The binder covers a patch of a bacterial mannose-1-phosphate guanylyltransferase built mostly from loops, where exposed leucines and phenylalanines lie among histidines and charged side chains. It is a 72-residue minibinder that meets this surface mainly through its first and third helices. All structures and outcomes here are computed, with each effect judged by comparing predicted interfaces, and none is measured.

Target sequence: MRRAKALLLAGGLGTRLKPLTDTMPKCLVRVAGRPILDYWMEALDRAGIGQALLNTHHHAEQVRAYIGAVNARGGVQLTEAHEPELLGSAGTVHANRGWAEDADEILVIYADNLSDIDLGALLAFHRGHSDPMTMALFRAEHPEKCGIAELDGAGRITSFVEKPEKPVSNLANAGLYVLDAAAWREIADMEAFDFGFDVIPRFVGRMRGFAHQGYHRDIGTPEALAAANADAPGLRAP

Starting binder: MISFEEFNDAERFFYRLLLFLLERRGFDDDDDAIEEILERFREKMAERDDWDDQDRIKILREIVQEVVDRRR

Computed backbone of the complex, before any changes:
Amino acid sequence: MRRAKALLLAGGLGTRLKPLTDTMPKCLVRVAGRPILDYWMEALDRAGIGQALLNTHHHAEQVRAYIGAVNARGGVQLTEAHEPELLGSAGTVHANRGWAEDADEILVIYADNLSDIDLGALLAFHRGHSDPMTMALFRAEHPEKCGIAELDGAGRITSFVEKPEKPVSNLANAGLYVLDAAAWREIADMEAFDFGFDVIPRFVGRMRGFAHQGYHRDIGTPEALAAANADAPGLRAP
Amino acid sequence: MISFEEFNDAERFFYRLLLFLLERRGFDDDDDAIEEILERFREKMAERDDWDDQDRIKILREIVQEVVDRRR
């Protein structure tokens, strides 16, 4: 019986969404009338992932209120990891090394993306191969703004470049990963600050890409948020 | 003397990243290198107002590498 838990990375700076993020955390920014986190909570629930850690920094009081409301609903249990100083995505893993002690896999999710990805399918894909890590990918319209991967014939990632000037593909890092518990511990013990620059290069050649064919969009700019607001009602077909 | 109490949240984050990068390279106690990196980073950030956070991280890493390479 394999147990998966999640880490929701929500402690970003949010500077490109100012002034909106001056009064609310980026992870609670509304998309089609709902906090972006609601979409991830539903995805986790649908995938049978019952526990998630959420790192917090800006406007932690609002995030705590959200956590209380989510936990009162009786679905996914959400636990706060407050960061008085932002640690970087790998720093969050280090600070919360023990989160994986009772798990076989950890899903790491950058919570500022809107996606209709099936987390159950992602997890099943990971369990179907022998590499310690899976990276979700999407086809980016602007690959120069993304972390870009190349795959071999077995779906293993053979190269990864953050923000390439001349992208070799449009297969972009979706900001979702599945880690074996051992990979989580490896990352927690690395001298690492950021996933894209410090962690991902250490897993090239021993991780697989899961190419999501559906919707995926970062909500990190006013333009991207407006697009997400327009698109989101169509994503939750019965 | 640089006062951390005057840094905003973003400045504190990138300063922590700078120190992290220098410690890995054995330059964490080189105040002249730190000051040069901070000055170059501020100048680069002023060139545009649409940098995202990964752009900023990439730029800081590049500046640190250039400064370290020149001082070796």

Helix 1 of the binder runs past the target's H57, H58, L86 and F193, while helix 3 faces the target's K163, F197 and D198. Each step edits the working design, the best so far, and is compared with it.

## Step 1: R12Q/L17F/D53S

Together, R12Q/L17F/D53S are predicted to weaken binding sharply. In helix 1, R12 formed a salt bridge with the target's E85 and L17 rested on its F193, while D53 in helix 3 lay against its L13. The variant has no reliable docked arrangement, so its new contacts are unknown and no single edit can be blamed.

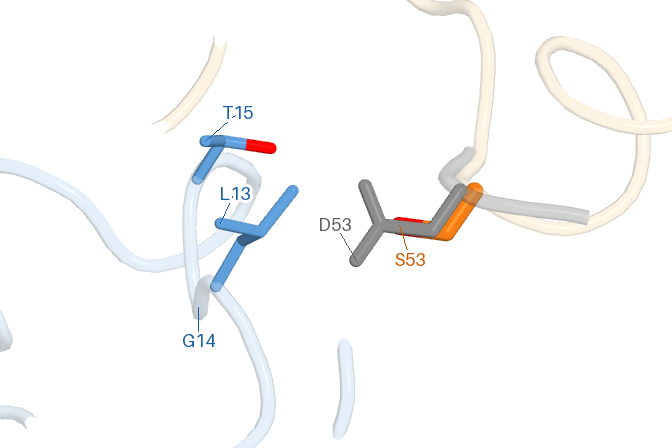
D53S, laid onto the earlier design's pose near the target's L13, G14 and T15, with the old side chain gray, the new one orange and target residues blue. Each close-up shows one of several predicted models, with close polar atoms joined by dashes; the text follows the consensus of the predictions, so the two can differ.

## Step 2: I57K

I57K, in helix 3, is predicted to strengthen binding. Isoleucine touched the target's F197. Lysine keeps that contact and also reaches the target's D194, forming a salt bridge. It probably suits the spot because its hydrocarbon stem can lie along an aromatic ring while its charged tip meets an acid. K57 joins the working design.

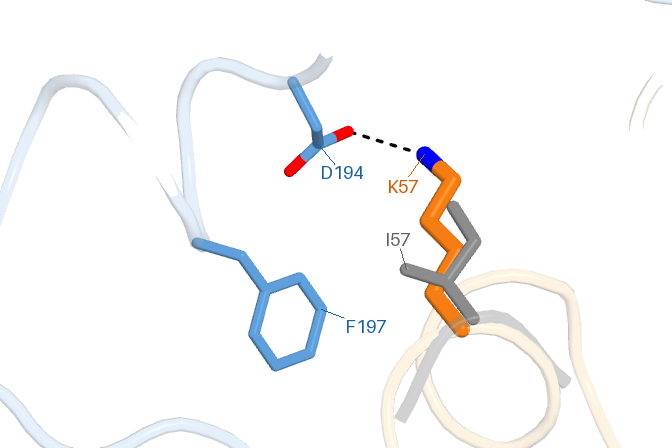
I57K beside the target's D194 and F197.

## Step 3: F20M

The F20M variant is expected to be a weaker binder. The phenylalanine in helix 1 spread across the target's E191, A192 and F193, whereas methionine holds only F193. New hydrogen bonds, from binder R24 to the target's E191 backbone and from binder Q54 to its D194, apparently cannot make up for the broad ring. F20 stays.

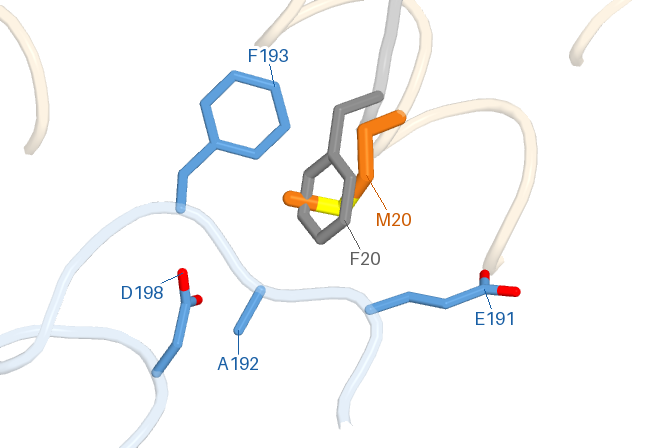
F20M with the target's E191, A192, F193 and D198.

## Step 4: D52A

D52A is predicted to destabilize the complex severely. From the loop before helix 3, the aspartate made salt bridges with the target's R16 and K163, which the short, uncharged alanine only grazes. Binder Q54 gains a hydrogen bond to the target's D194, but F20 loses the target's A192 and R24 its bridge to D198. Losing an acid between basic neighbors is the likely main cost, and D52 is kept.

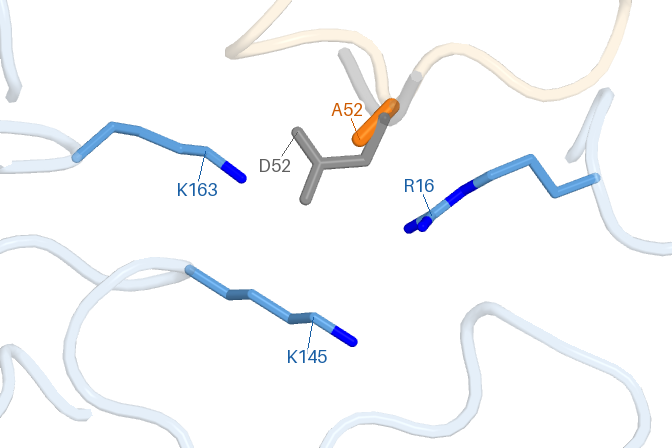
D52A among the target's R16, K145 and K163.

## Step 5: F13L/K58L/R61Q

With F13L/K58L/R61Q, the design is expected to be a far weaker binder. F13 in helix 1 sat against the target's L86 and F193. In helix 3, K58 hydrogen-bonded to the target's backbone at E162 and K163, R61 paired with its D198, and both leaned on its F197. The replacements remove a ring and both charges, and no dependable pose remains to show which loss matters most. The edits are dropped.

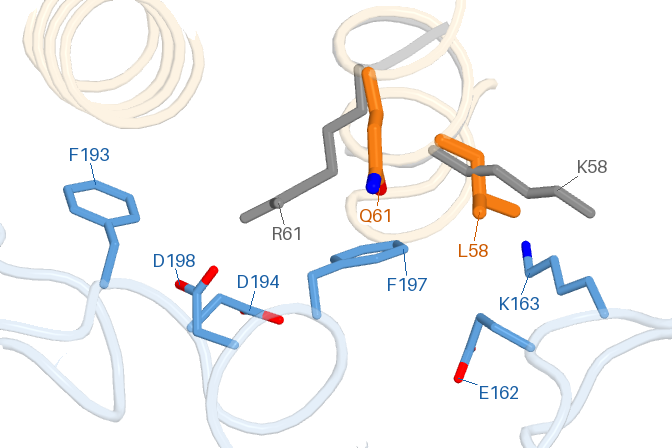
K58L and R61Q near the target's E162, K163, F197 and D198.

## Step 6: D9T/D52S/K57I

D9T/D52S/K57I is predicted to weaken binding greatly. Threonine at position 9 of helix 1 touches the target's H57 and H58 but lacks the aspartate's hydrogen bond to H57. S52 still meets the target's R16, without the salt bridges to it and K163, and I57 gives up the bridge to D194. Binder F14 and D53 pick up the target's L13, seemingly a poor trade for the polar links. The working design stands.

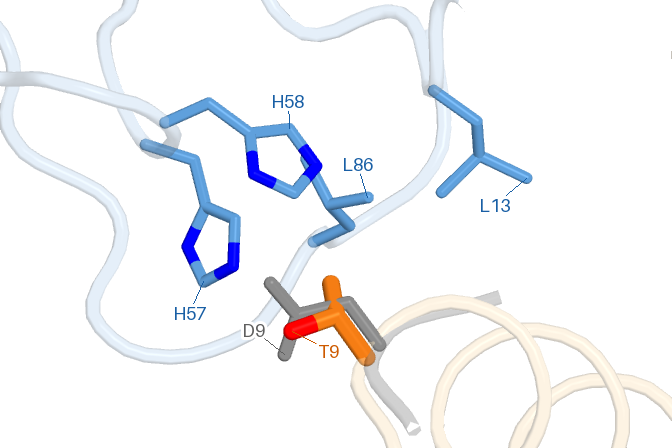
D9T beside the target's L13, H57, H58 and L86.

## Step 7: R16N/D52N/D55N

Combining R16N/D52N/D55N is predicted to destabilize the complex badly. The binder's R16, in helix 1, hydrogen-bonded to the target's L86 backbone and touched its F193. D52 and helix 3's D55 both paired with the target's K163, and D52 also with the target's own R16. Asparagine has neither arginine's reach nor aspartate's charge, which may be why no convincing pose emerges. None of these edits is kept.

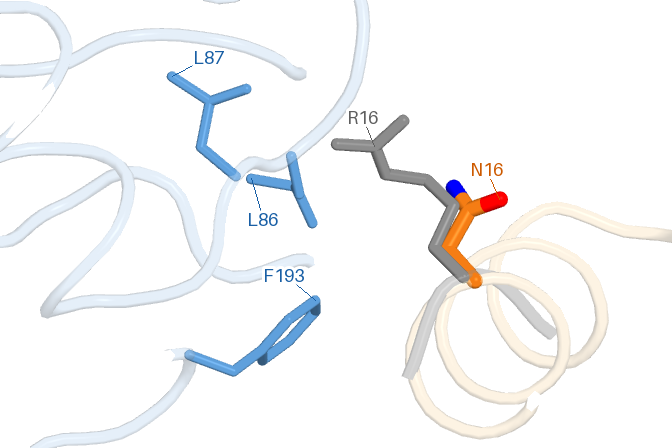
Binder R16N, laid onto the earlier design's pose near the target's L86, L87 and F193.

## Step 8: L17F

On its own, L17F is expected to make a much weaker binder. Phenylalanine contacts the target's F193 just as leucine did, and binder Q54 even gains contact with the target's E162, so the contacts do not explain the drop. The larger, stiffer ring may fit poorly here. This edit could have been enough to account for step 1, and L17 stays.

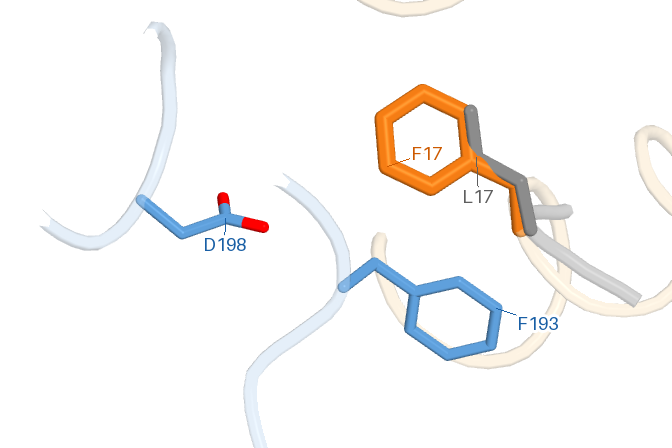
L17F next to the target's F193 and D198.

## Step 9: D9E/L17H/F20V

The helix 1 edits D9E/L17H/F20V are predicted to weaken binding drastically. They lengthen the acid that bonded to the target's H57, put a polar ring where leucine met its F193, and shrink the side chain that covered its E191 to F193. The binder can no longer be placed with confidence, so the effects cannot be separated. All are discarded.

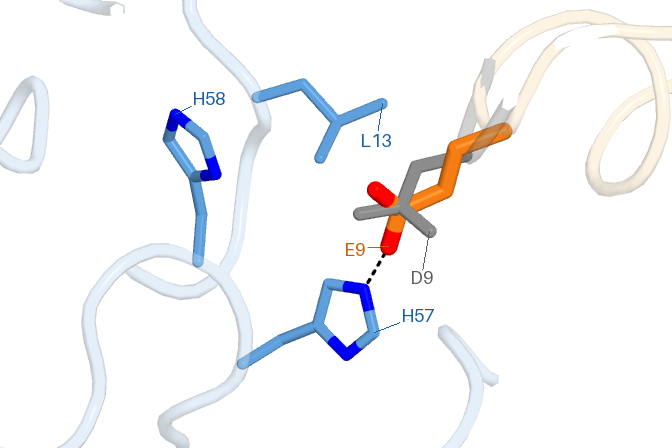
D9E near the target's L13, H57 and H58.

## Step 10: L17P/K58R/R61Q

L17P/K58R/R61Q is expected to give a far weaker binder. Proline replaces the leucine against the target's F193 and tends to disrupt a helix. Arginine keeps the charge of K58 but reshapes the tip that bonded to the target's backbone, and glutamine cannot reproduce R61's salt bridge to its D198. Without a trustworthy pose these remain possible causes, and the working design is unchanged.

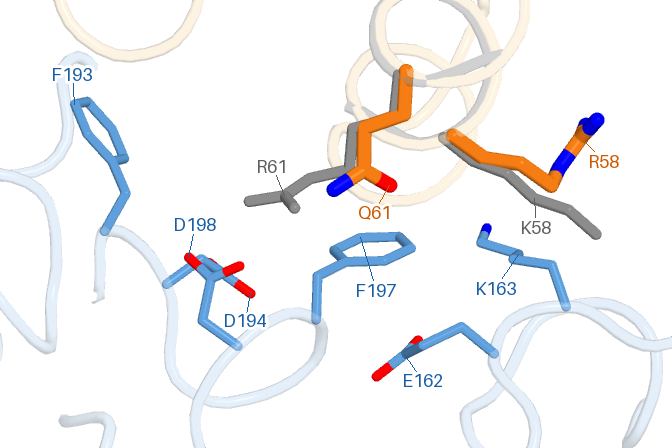
R61Q and K58R, laid onto the earlier design's pose near the target's E162, K163, F197 and D198.

## Step 11: F13N

F13N is predicted to destabilize the complex severely. The binder's ring lay against the target's L86 and F193, and with a small polar amide in its place, no credible docking is found. Because this edit comes alone, it points to F13 as a hydrophobic anchor, consistent with step 5. F13 is retained.

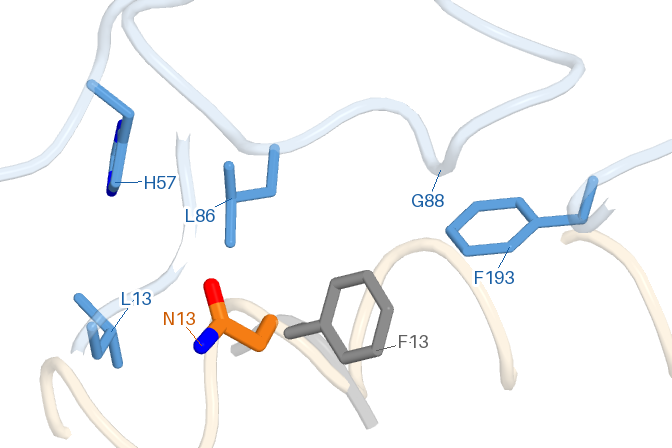
Binder F13N with the target's L13, H57, L86, G88 and F193.

## Step 12: D9T/D52T/K58L

D9T/D52T/K58L is predicted to weaken binding. T9 again touches the target's histidines without a hydrogen bond, and T52 only brushes its R16 and K163. L58 stays against the target's K163 and F197 but cannot bond to the backbone as lysine did. Binder F20, D53 and Q54 gain contact with the target's D198, L13 and F197, respectively. Why the penalty is milder than for D52A alone is unclear. The edits are set aside.

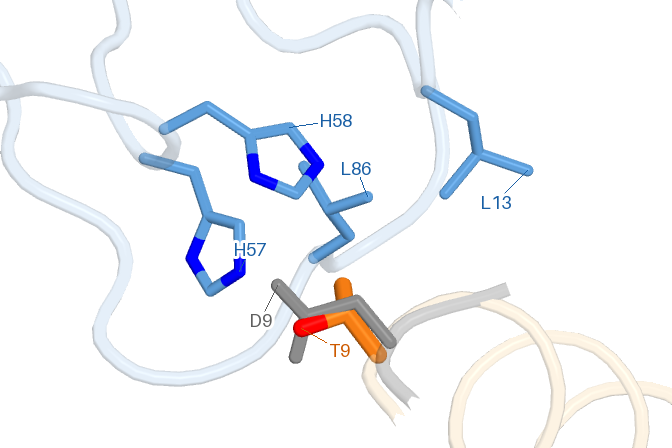
D9T alongside the target's L13, H57, H58 and L86.

## Step 13: F4K/E6G/R24K

The F4K/E6G/R24K variant is expected to be a stronger binder. Positions 4 and 6, in the binder's opening loop, had no steady target contact. Now K4 just grazes the target's E85, which binder R12 no longer leans on, and G6 stays clear. In helix 1, R24 paired with the target's D198 but also sat near its positive R202, while K24 merely brushes its E191. Relief of that repulsion may help, though the contacts offer no clear explanation and no edit can be credited alone. All are carried forward.

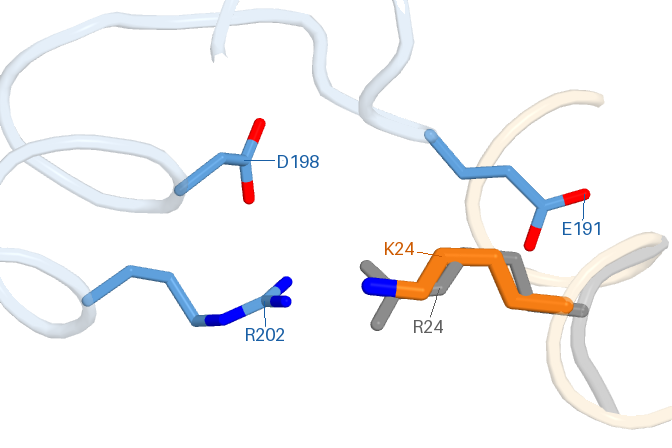
R24K near the target's E191, D198 and R202.

## Step 14: L17N

L17N is predicted to destabilize the complex. Asparagine still reaches the target's F193, and binder F20 gains contact with its D198, but binder D9 loses its hydrogen bond and packing with the target's H58. Taken with L17F, this suggests that the site prefers both the shape and the nonpolar surface of leucine, which remains.

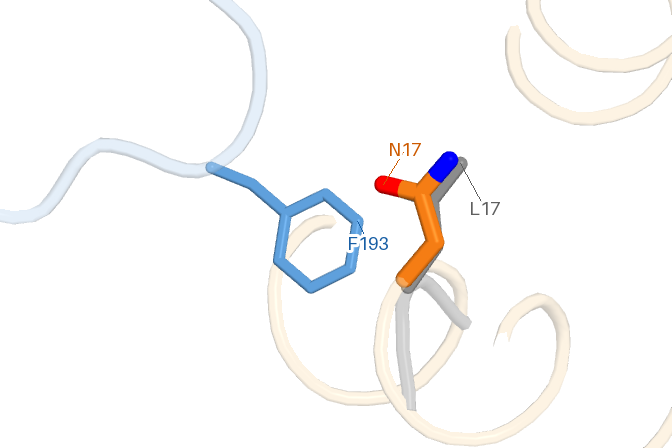
L17N against the target's F193.

## Step 15: A10E

A10E, in helix 1, is predicted to leave binding about the same. Alanine only skimmed the target's L13, and glutamate does likewise with L13 and T15. Binder D9 trades its hold on the target's H58 for contact with L13. The position probably lies far enough toward the rim to tolerate a charge, and A10 is kept.

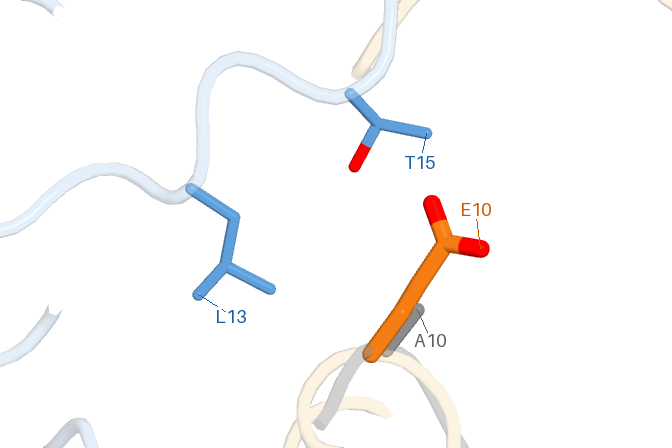
A10E near the target's L13 and T15.

## What this target wants

The best design carries I57K from step 2 and F4K/E6G/R24K from step 13. It has a confidently modelled interface and is expected to be a far stronger binder than the start.

Final binder: MISKEGFNDAERFFYRLLLFLLEKRGFDDDDDAIEEILERFREKMAERDDWDDQDRKKILREIVQEVVDRRR

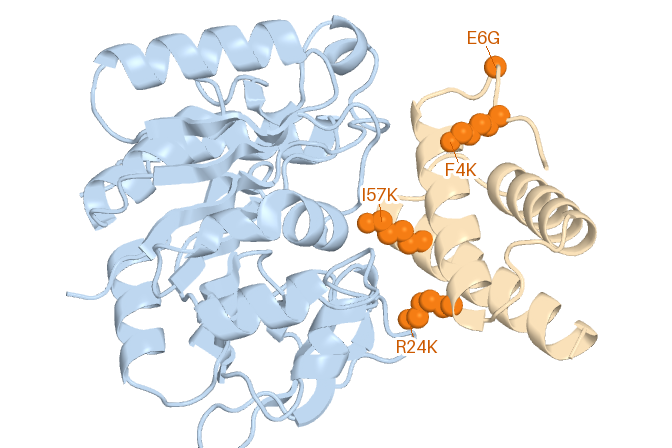
The final complex, with the target pale blue, the binder pale orange and the side chains that differ from the start as orange spheres.

The predictions favor a hydrophobic face on helix 1 centered on the target's F193. Binder positions 13 and 20 do best with phenylalanine, which also covers the target's L86 from the former and its E191 and A192 from the latter. Position 17, between them, prefers leucine.

Around that face, they favor matched charges: aspartate at binder position 52 by the target's R16 and K163, and lysine at 57, lying along the target's F197 to reach D194. The best design also keeps binder D9 bonded to the target's histidines, R16 and K58 to its backbone, D55 to its K163 and R61 to its D198, though these were changed only in combinations. Binder positions 4, 6, 10 and 24 appear more forgiving.

The predictions argue against giving up the rings at binder positions 13 and 20, putting a bulky or polar residue at 17, or removing the charge at 52.